Mutating a helical minibinder against a DUF4446 protein

The target is a DUF4446 domain-containing protein from Caldisalinibacter kiritimatiensis.

Target sequence: MKNVKNELVNIKEYCKDIDSRLKLSVQKVGIIRYNAFDDMGSDLSFSIALLDENLNGVVISTIFGRNESNTYAKPIIEGKSKYNLSVEELQAIDKAKENGMSSRIATRVS

Starting binder sequence: SNLSAAERELLEEYGIDAAVLVRQLQKRIERAGDNPTEEEREMIRAMRFAITILERMIRELQQ

Structure prediction before any mutation:
């Protein structure tokens, strides 16, 4: 049992090191802007996906309400999250996949 | 500067203020207090990762 605990600690430290290096390799970025409220103000809510080539990274959302804003992030692993993703957060991830540098020719309709 | 085309579009055409996002994420991390739960620690890790990426973008814009 003690040897297993030592192995878990070593694995966790190794994962932290890999995670740090992955943070510097973002290649896929997508953004979706949307009205969260029917407001005449100029600020629009948005969701931003920041992903590496393996679709690991984060999605950041800022929700502009009438009197306040709220910013948060959710982790993304292989294009998915253990946390519920909004429609706009999913769309941002899809946009990031499209904006990857692998586009051959402008084959997108939209 | 080494901004990808998509990163440049994000900052220049969509008008996203990366420094403001960093500040807002930092304030959200501060709300976790002294004894974050495991879920809070995972969210904090995601937010710190986002801050690292955004700060790199800010540095690349200044070059």
């Amino acid at each position: 049992m003690k040897n297993v605990k030592n192995e878990l600690v070593n694995i966790k430290e190794y994962c932290k090191d890999i995670d740090s290096r992955l943070k510097l390799s973002v290649q896929k970025v997508g953004i979706i802007r949307y009205n969260a409220f029917d407001d005449m103000g100029s600020d629009l809510s948005f969701s931003i996906a920041l992903l590496d080539e393996n679709l690991n990274g984060v999605v950041i959302s800022t929700i502009f309400g009438r009197n306040e804003s709220n910013t948060y992030a959710k982790p993304i692993i292989e294009g998915k999250s253990k946390y519920n993703l909004s429609v706009e957060e999913l769309q941002a991830i899809d946009k990031a996949k499209e904006n990857g540098m692998s586009s051959r020719i402008a084959t997108r309709v939209s | 500067s080494n901004l990808s085309a998509a990163e440049r579009e994000l900052l220049e055409e969509y008008g996203i203020d990366a420094a403001v996002l960093v500040r807002q994420l930092q304030k959200r991390i501060e709300r976790a207090g002294d004894n974050p739960t495991e879920e809070e620690r995972e969210m904090i890790r995601a937010m710190r990762f986002a801050i690292t990426i955004l700060e790199r973008m800010i540095r690349e814009l200044q070059q």

All structures and outcomes here are computed, with each verdict resting on a predicted interface score and none on a measured affinity.

Trial 1 introduced L10W in the binder's first helix and E39F in its third, and predicted binding was reduced. Tryptophan kept the leucine's contacts with target strand residues V29, I31 and I48 and also reached L50. Phenylalanine packed against target Y83, which the glutamate had only grazed. The added packing does not explain the decline, and the starting design remained the running best.

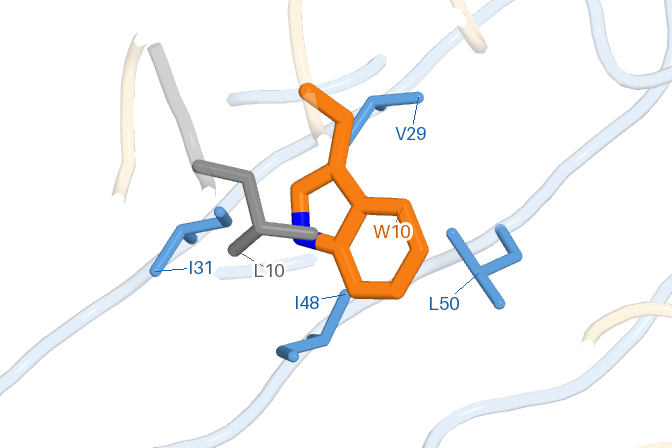
L10W beside target V29, I31, I48 and L50, with the old side chain in gray, the new one in orange and target residues in blue. These views use one predicted model apiece and draw its polar contacts as dashes; the text follows the consensus of the predictions, so the two can differ.

Trial 2 made L21V in the second helix and was predicted to be neutral. Valine rested on target F46 as leucine had, suggesting that a slightly smaller hydrophobic side chain can serve this aromatic patch. The mutation was not kept.

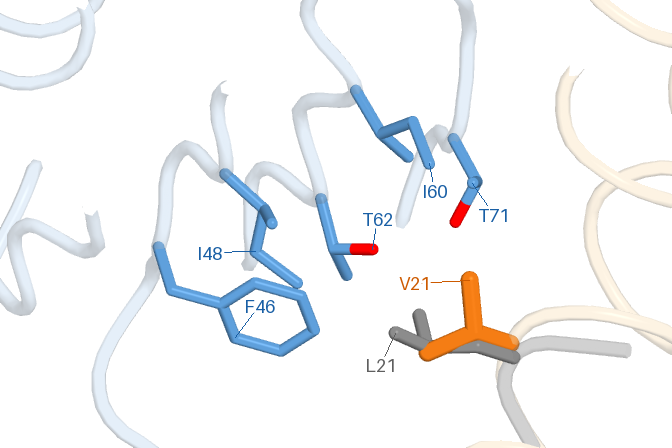
L21V with target F46, I48, I60, T62 and T71.

Trial 3 combined E42D and A50L in the third helix and was predicted to be strongly deleterious. The binder could no longer be placed reliably. Its E42 had formed a salt bridge with target K82 and a hydrogen bond with Y83, while its A50 had sat against target I60. Aspartate may be too short, or leucine too bulky, but the pair leaves the cause open.

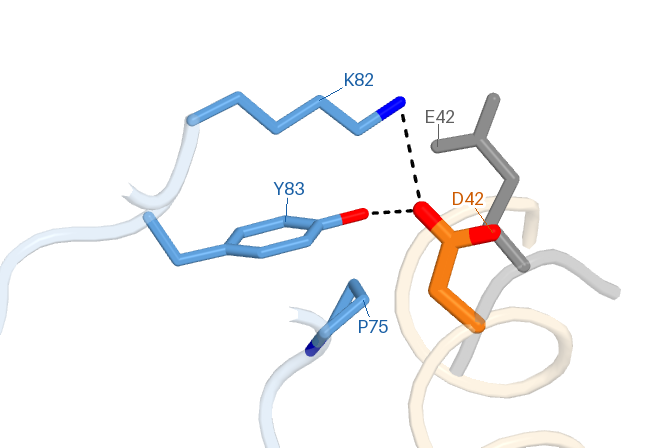
E42D with target P75, K82 and Y83.

With Q24R in the second helix, trial 4 improved predicted binding. Glutamine had packed on and hydrogen-bonded to target T71. Arginine kept the packing, reached target F64 and hydrogen-bonded to S69 instead. Its length probably lets it cover more of these strands while still offering a polar tip. In the first helix, binder L11 also came against target I31 and I48. This design became the running best.

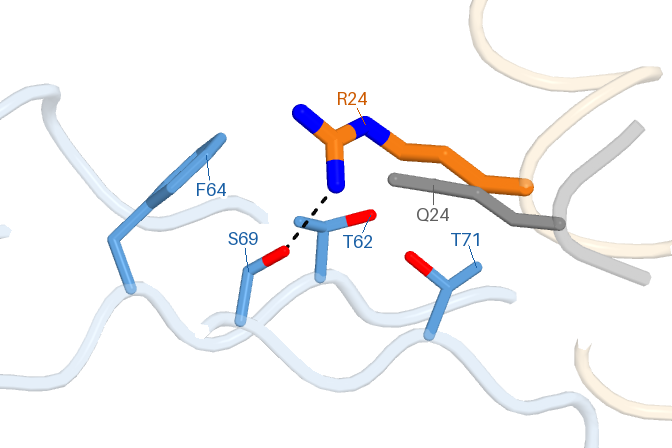
Q24R with target T62, F64, S69 and T71.

Trial 5 tested E42W, and the modelled interaction became much weaker. No dependable binding pose emerged. Tryptophan is bulky and lacks the carboxylate that had engaged target K82 and Y83. Together with trial 3, this suggests that the target loop favors both the charge and the reach of glutamate.

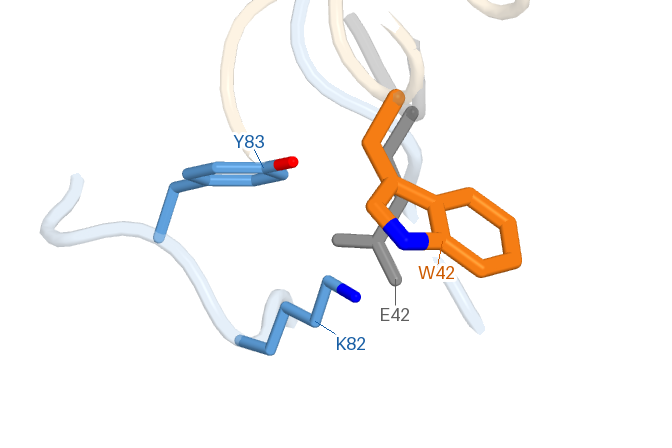
E42W with target K82 and Y83.

Trial 6 paired E39I with M47W in the third helix and was inferior by the score. Isoleucine only brushed target Y83, against which glutamate packed in the running best. Methionine had lain on target Y72 and A73, whereas tryptophan lost Y72, stayed on A73 and hydrogen-bonded to its backbone. Binder L11 also left target I31 and I48. Either mutation could be responsible, and both were dropped.

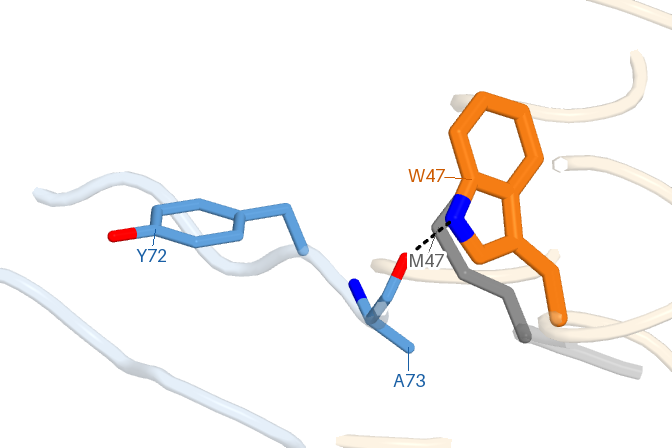
M47W with target Y72 and A73.

In trial 7, L10A and L11N in the first helix sharply reduced predicted binding. The model could not settle on a pose. Binder L10 had packed against target V29, I31 and R104, and L11 against I31 and I48. Shrinking one leucine and making its neighbor polar probably removed too much cover from this hydrophobic patch, although their separate contributions are unknown.

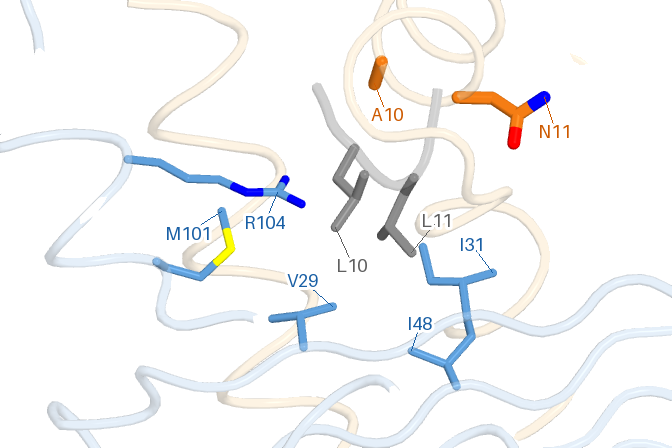
L10A and L11N laid onto the earlier design's pose, with target V29, I31, I48, M101 and R104.

Trial 8 made E7D in the first helix together with R24Q, a combination predicted to be highly deleterious. Binder E7 had packed on target V26, V29 and M101, while the shorter aspartate just skimmed V29. Glutamine returned to packing and hydrogen bonding at target T71, giving up F64 and S69. Trial 4 suggests that this reversion explains part of the loss, but the aspartate's share was not isolated.

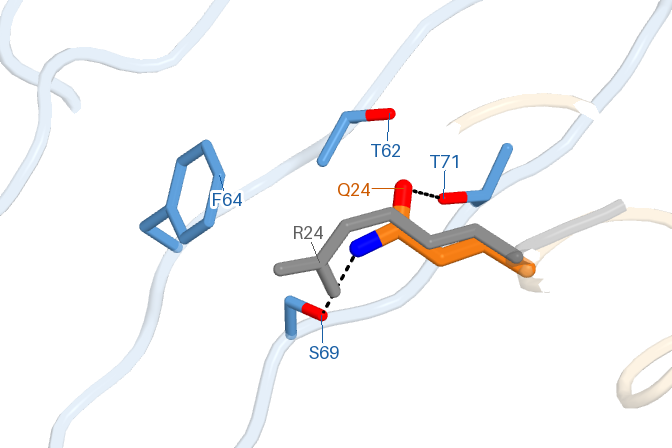
R24Q with target T62, F64, S69 and T71.

Trial 9 brought in R28Q in the second helix and F49W in the third, and the modelled interaction got weaker. Arginine had hardly met target N70 and T71, whereas glutamine packed on both and hydrogen-bonded to the T71 backbone. At binder position 49, phenylalanine had rested on target G57 and V58, but tryptophan lay against I18 and P75. The larger ring may fit the original site poorly, though it was not tested alone.

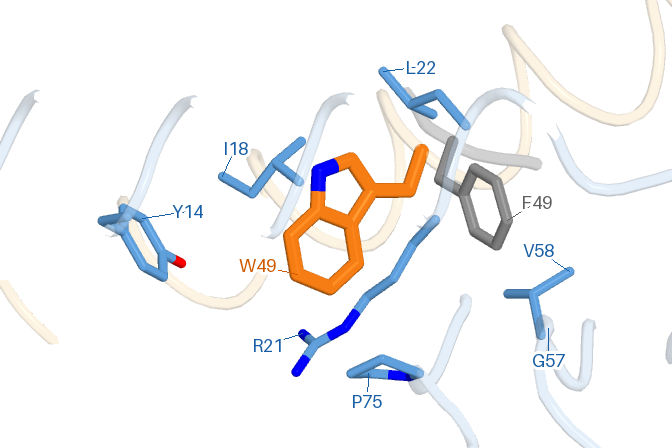
F49W with target I18, L22, G57, V58 and P75.

Trial 10 combined M43W with F49W, both in the third helix, and was far inferior by the score. Binder M43 had only lightly touched target Y72 and A73, and its replacement packed on Y72 and K74. Binder W49 met target I18, L22, V58 and P75, again missing G57. Meanwhile, binder A46 lost target A73 and binder I53 lost target V26. The large rings may have disturbed the seating of the helix despite their own new contacts.

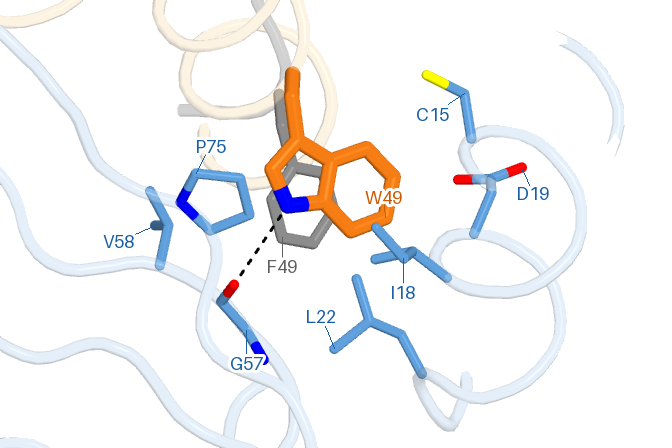
F49W with target I18, L22, G57, V58 and P75.

E39K, in trial 11, was predicted to be deleterious. Glutamate had packed against target Y83, and lysine scarcely reached it. That small change is an incomplete explanation. Since the same target loop carries K82, an acidic side chain may suit the neighborhood, which would also fit the results with phenylalanine and isoleucine here.

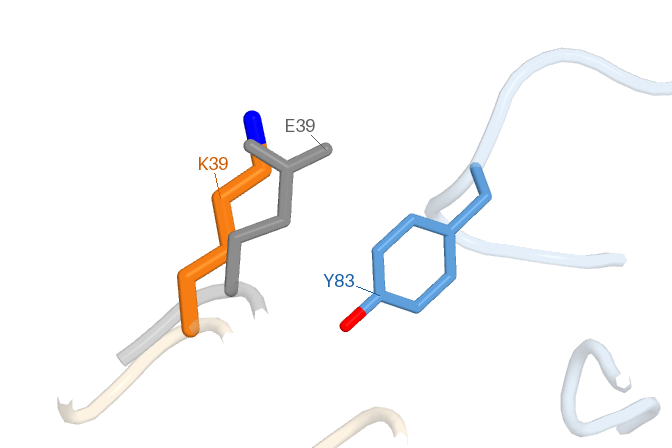
E39K with target Y83.

Trial 12 made L21N, and predicted binding fell steeply. Leucine had packed on target F46 and I60, while asparagine left both and hydrogen-bonded to T62. The binder shifted, with its E7 losing target V29 and its L11 losing target I31 and I48. Because valine had been tolerated, hydrophobic character seems to matter more at position 21 than exact size.

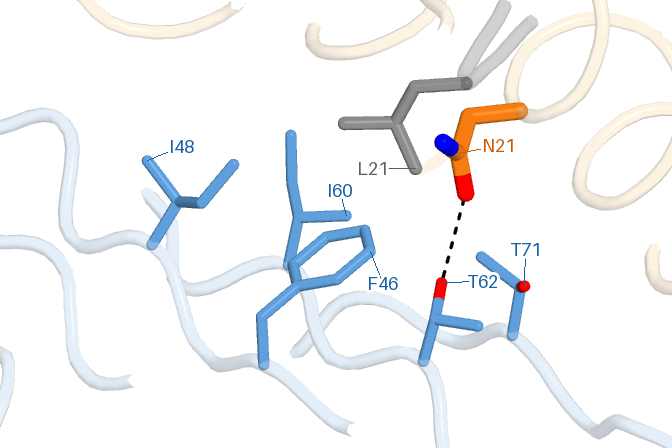
L21N with target F46, I48, I60, T62 and T71.

In trial 13, R24T made the modelled interaction much weaker. Threonine still packed on target T71 but lost the arginine's contact with F64 and its hydrogen bond to S69. Binder M47 also came away from target A73. Like glutamine, threonine appears too short to span this part of the target.

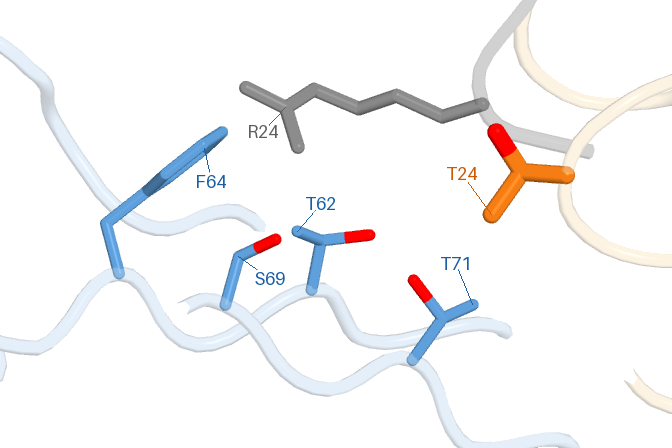
R24T with target T62, F64, S69 and T71.

Trial 14 placed A46L in the third helix and was predicted to be strongly deleterious. Leucine touched the same target residues as alanine, namely A73, K74 and P75. The losses lay farther away, where binder L10 left target I31 and binder L11 and I16 left target I48. Extra bulk at this close approach probably levered the binder off the hydrophobic patch.

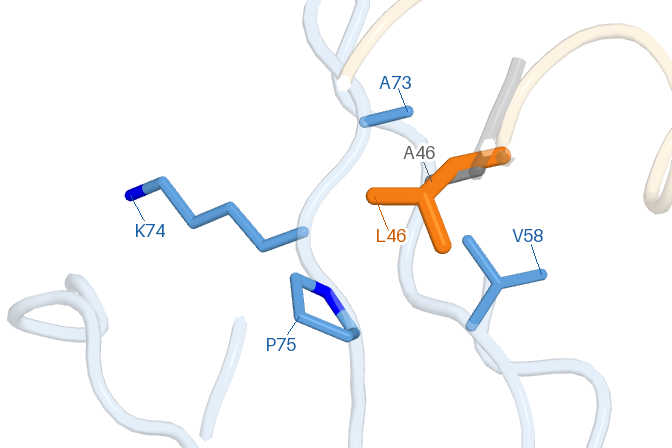
A46L with target V58, A73, K74 and P75.

With A50S in trial 15, predicted binding was essentially unchanged. Serine packed against target I60 as alanine had, and elsewhere binder Y14 gained a hydrogen bond to target K95. A small side chain seems sufficient here even when polar, which is consistent with leucine having crowded the site in trial 3. Alanine was retained.

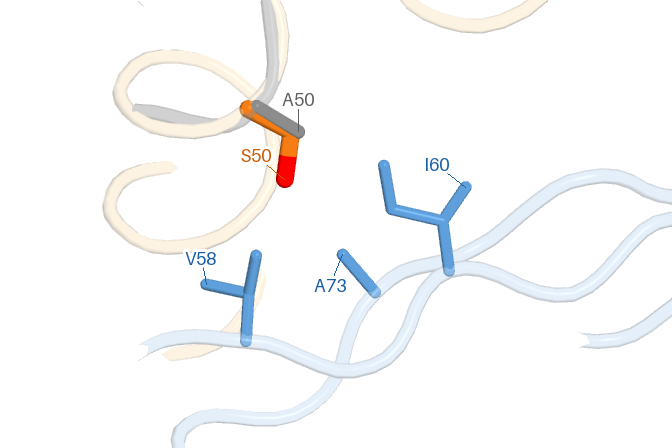
A50S with target V58, I60 and A73.

Trial 16 tested M47L, which proved far inferior by the score. Methionine had packed along target Y72 and A73, but the leucine variant yielded no trustworthy pose. Both side chains are hydrophobic, so shape is the likelier cause. A flexible, unbranched chain may follow this strand better than either leucine or the tryptophan of trial 6.

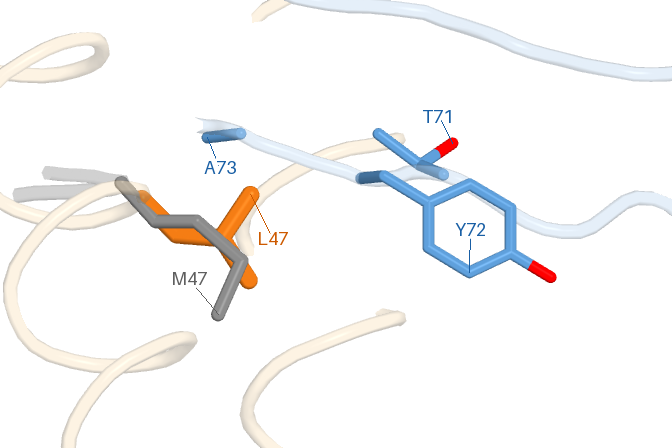
M47L with target T71, Y72 and A73.

Trial 17 combined E7L with R28S and was predicted to be beneficial. Leucine kept only target V29 among the glutamate's packing partners, a nonpolar match for that residue. Serine replaced arginine's glancing contacts with a hydrogen bond to the backbone of target T71. Binder L11 lost target I31 and I48, but binder E9 and E13 formed salt bridges with target R108 and R104, and binder Y14 hydrogen-bonded to target K95. These links to the target's helical region may explain the gain, though neither mutation can be credited alone. Both were kept.

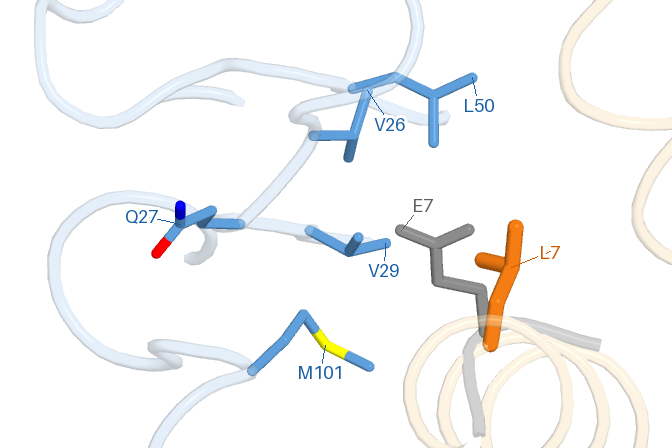
E7L with target V26, Q27, V29, L50 and M101.

The best design overall carried Q24R from trial 4 and E7L and R28S from trial 17. It was far superior to the starting design by the score, and its interface was predicted with confidence.

Final binder sequence: SNLSAALRELLEEYGIDAAVLVRRLQKSIERAGDNPTEEEREMIRAMRFAITILERMIRELQQ

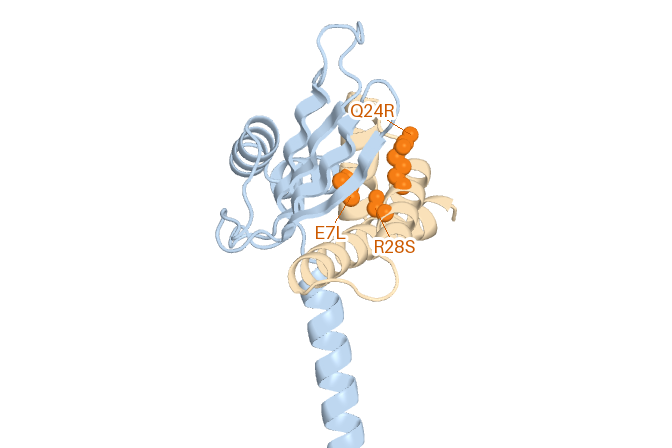
The final complex, with the target in pale blue, the binder in pale orange and side chains that differ from the start as orange spheres.

For this target, the predictions favor hydrophobic cover over the strands, with polar contacts around it. Binder L7, L10, Y14 and I16 cover target V29, I31, F46 and I48, and position 21 suits leucine or valine against target F46. Position 24 does best with arginine, which reaches target F64, S69 and T71, and position 42 with glutamate, facing target K82 and Y83. Binder E39 is also worth retaining. The salt bridges from binder E9 and E13 and the hydrogen bond from S28 accompany the best design, but were not tested individually.

Along the binder's third helix, the predictions favor a close fit, with alanine at 46, methionine at 47, phenylalanine at 49 and alanine or serine at 50. They argue against adding bulk to this face, shortening the side chains at 24 or 42, and putting asparagine into the hydrophobic patch. Every variant with an added tryptophan scored worse, even when the ring found new partners, so extra contacts alone were a poor guide to predicted binding.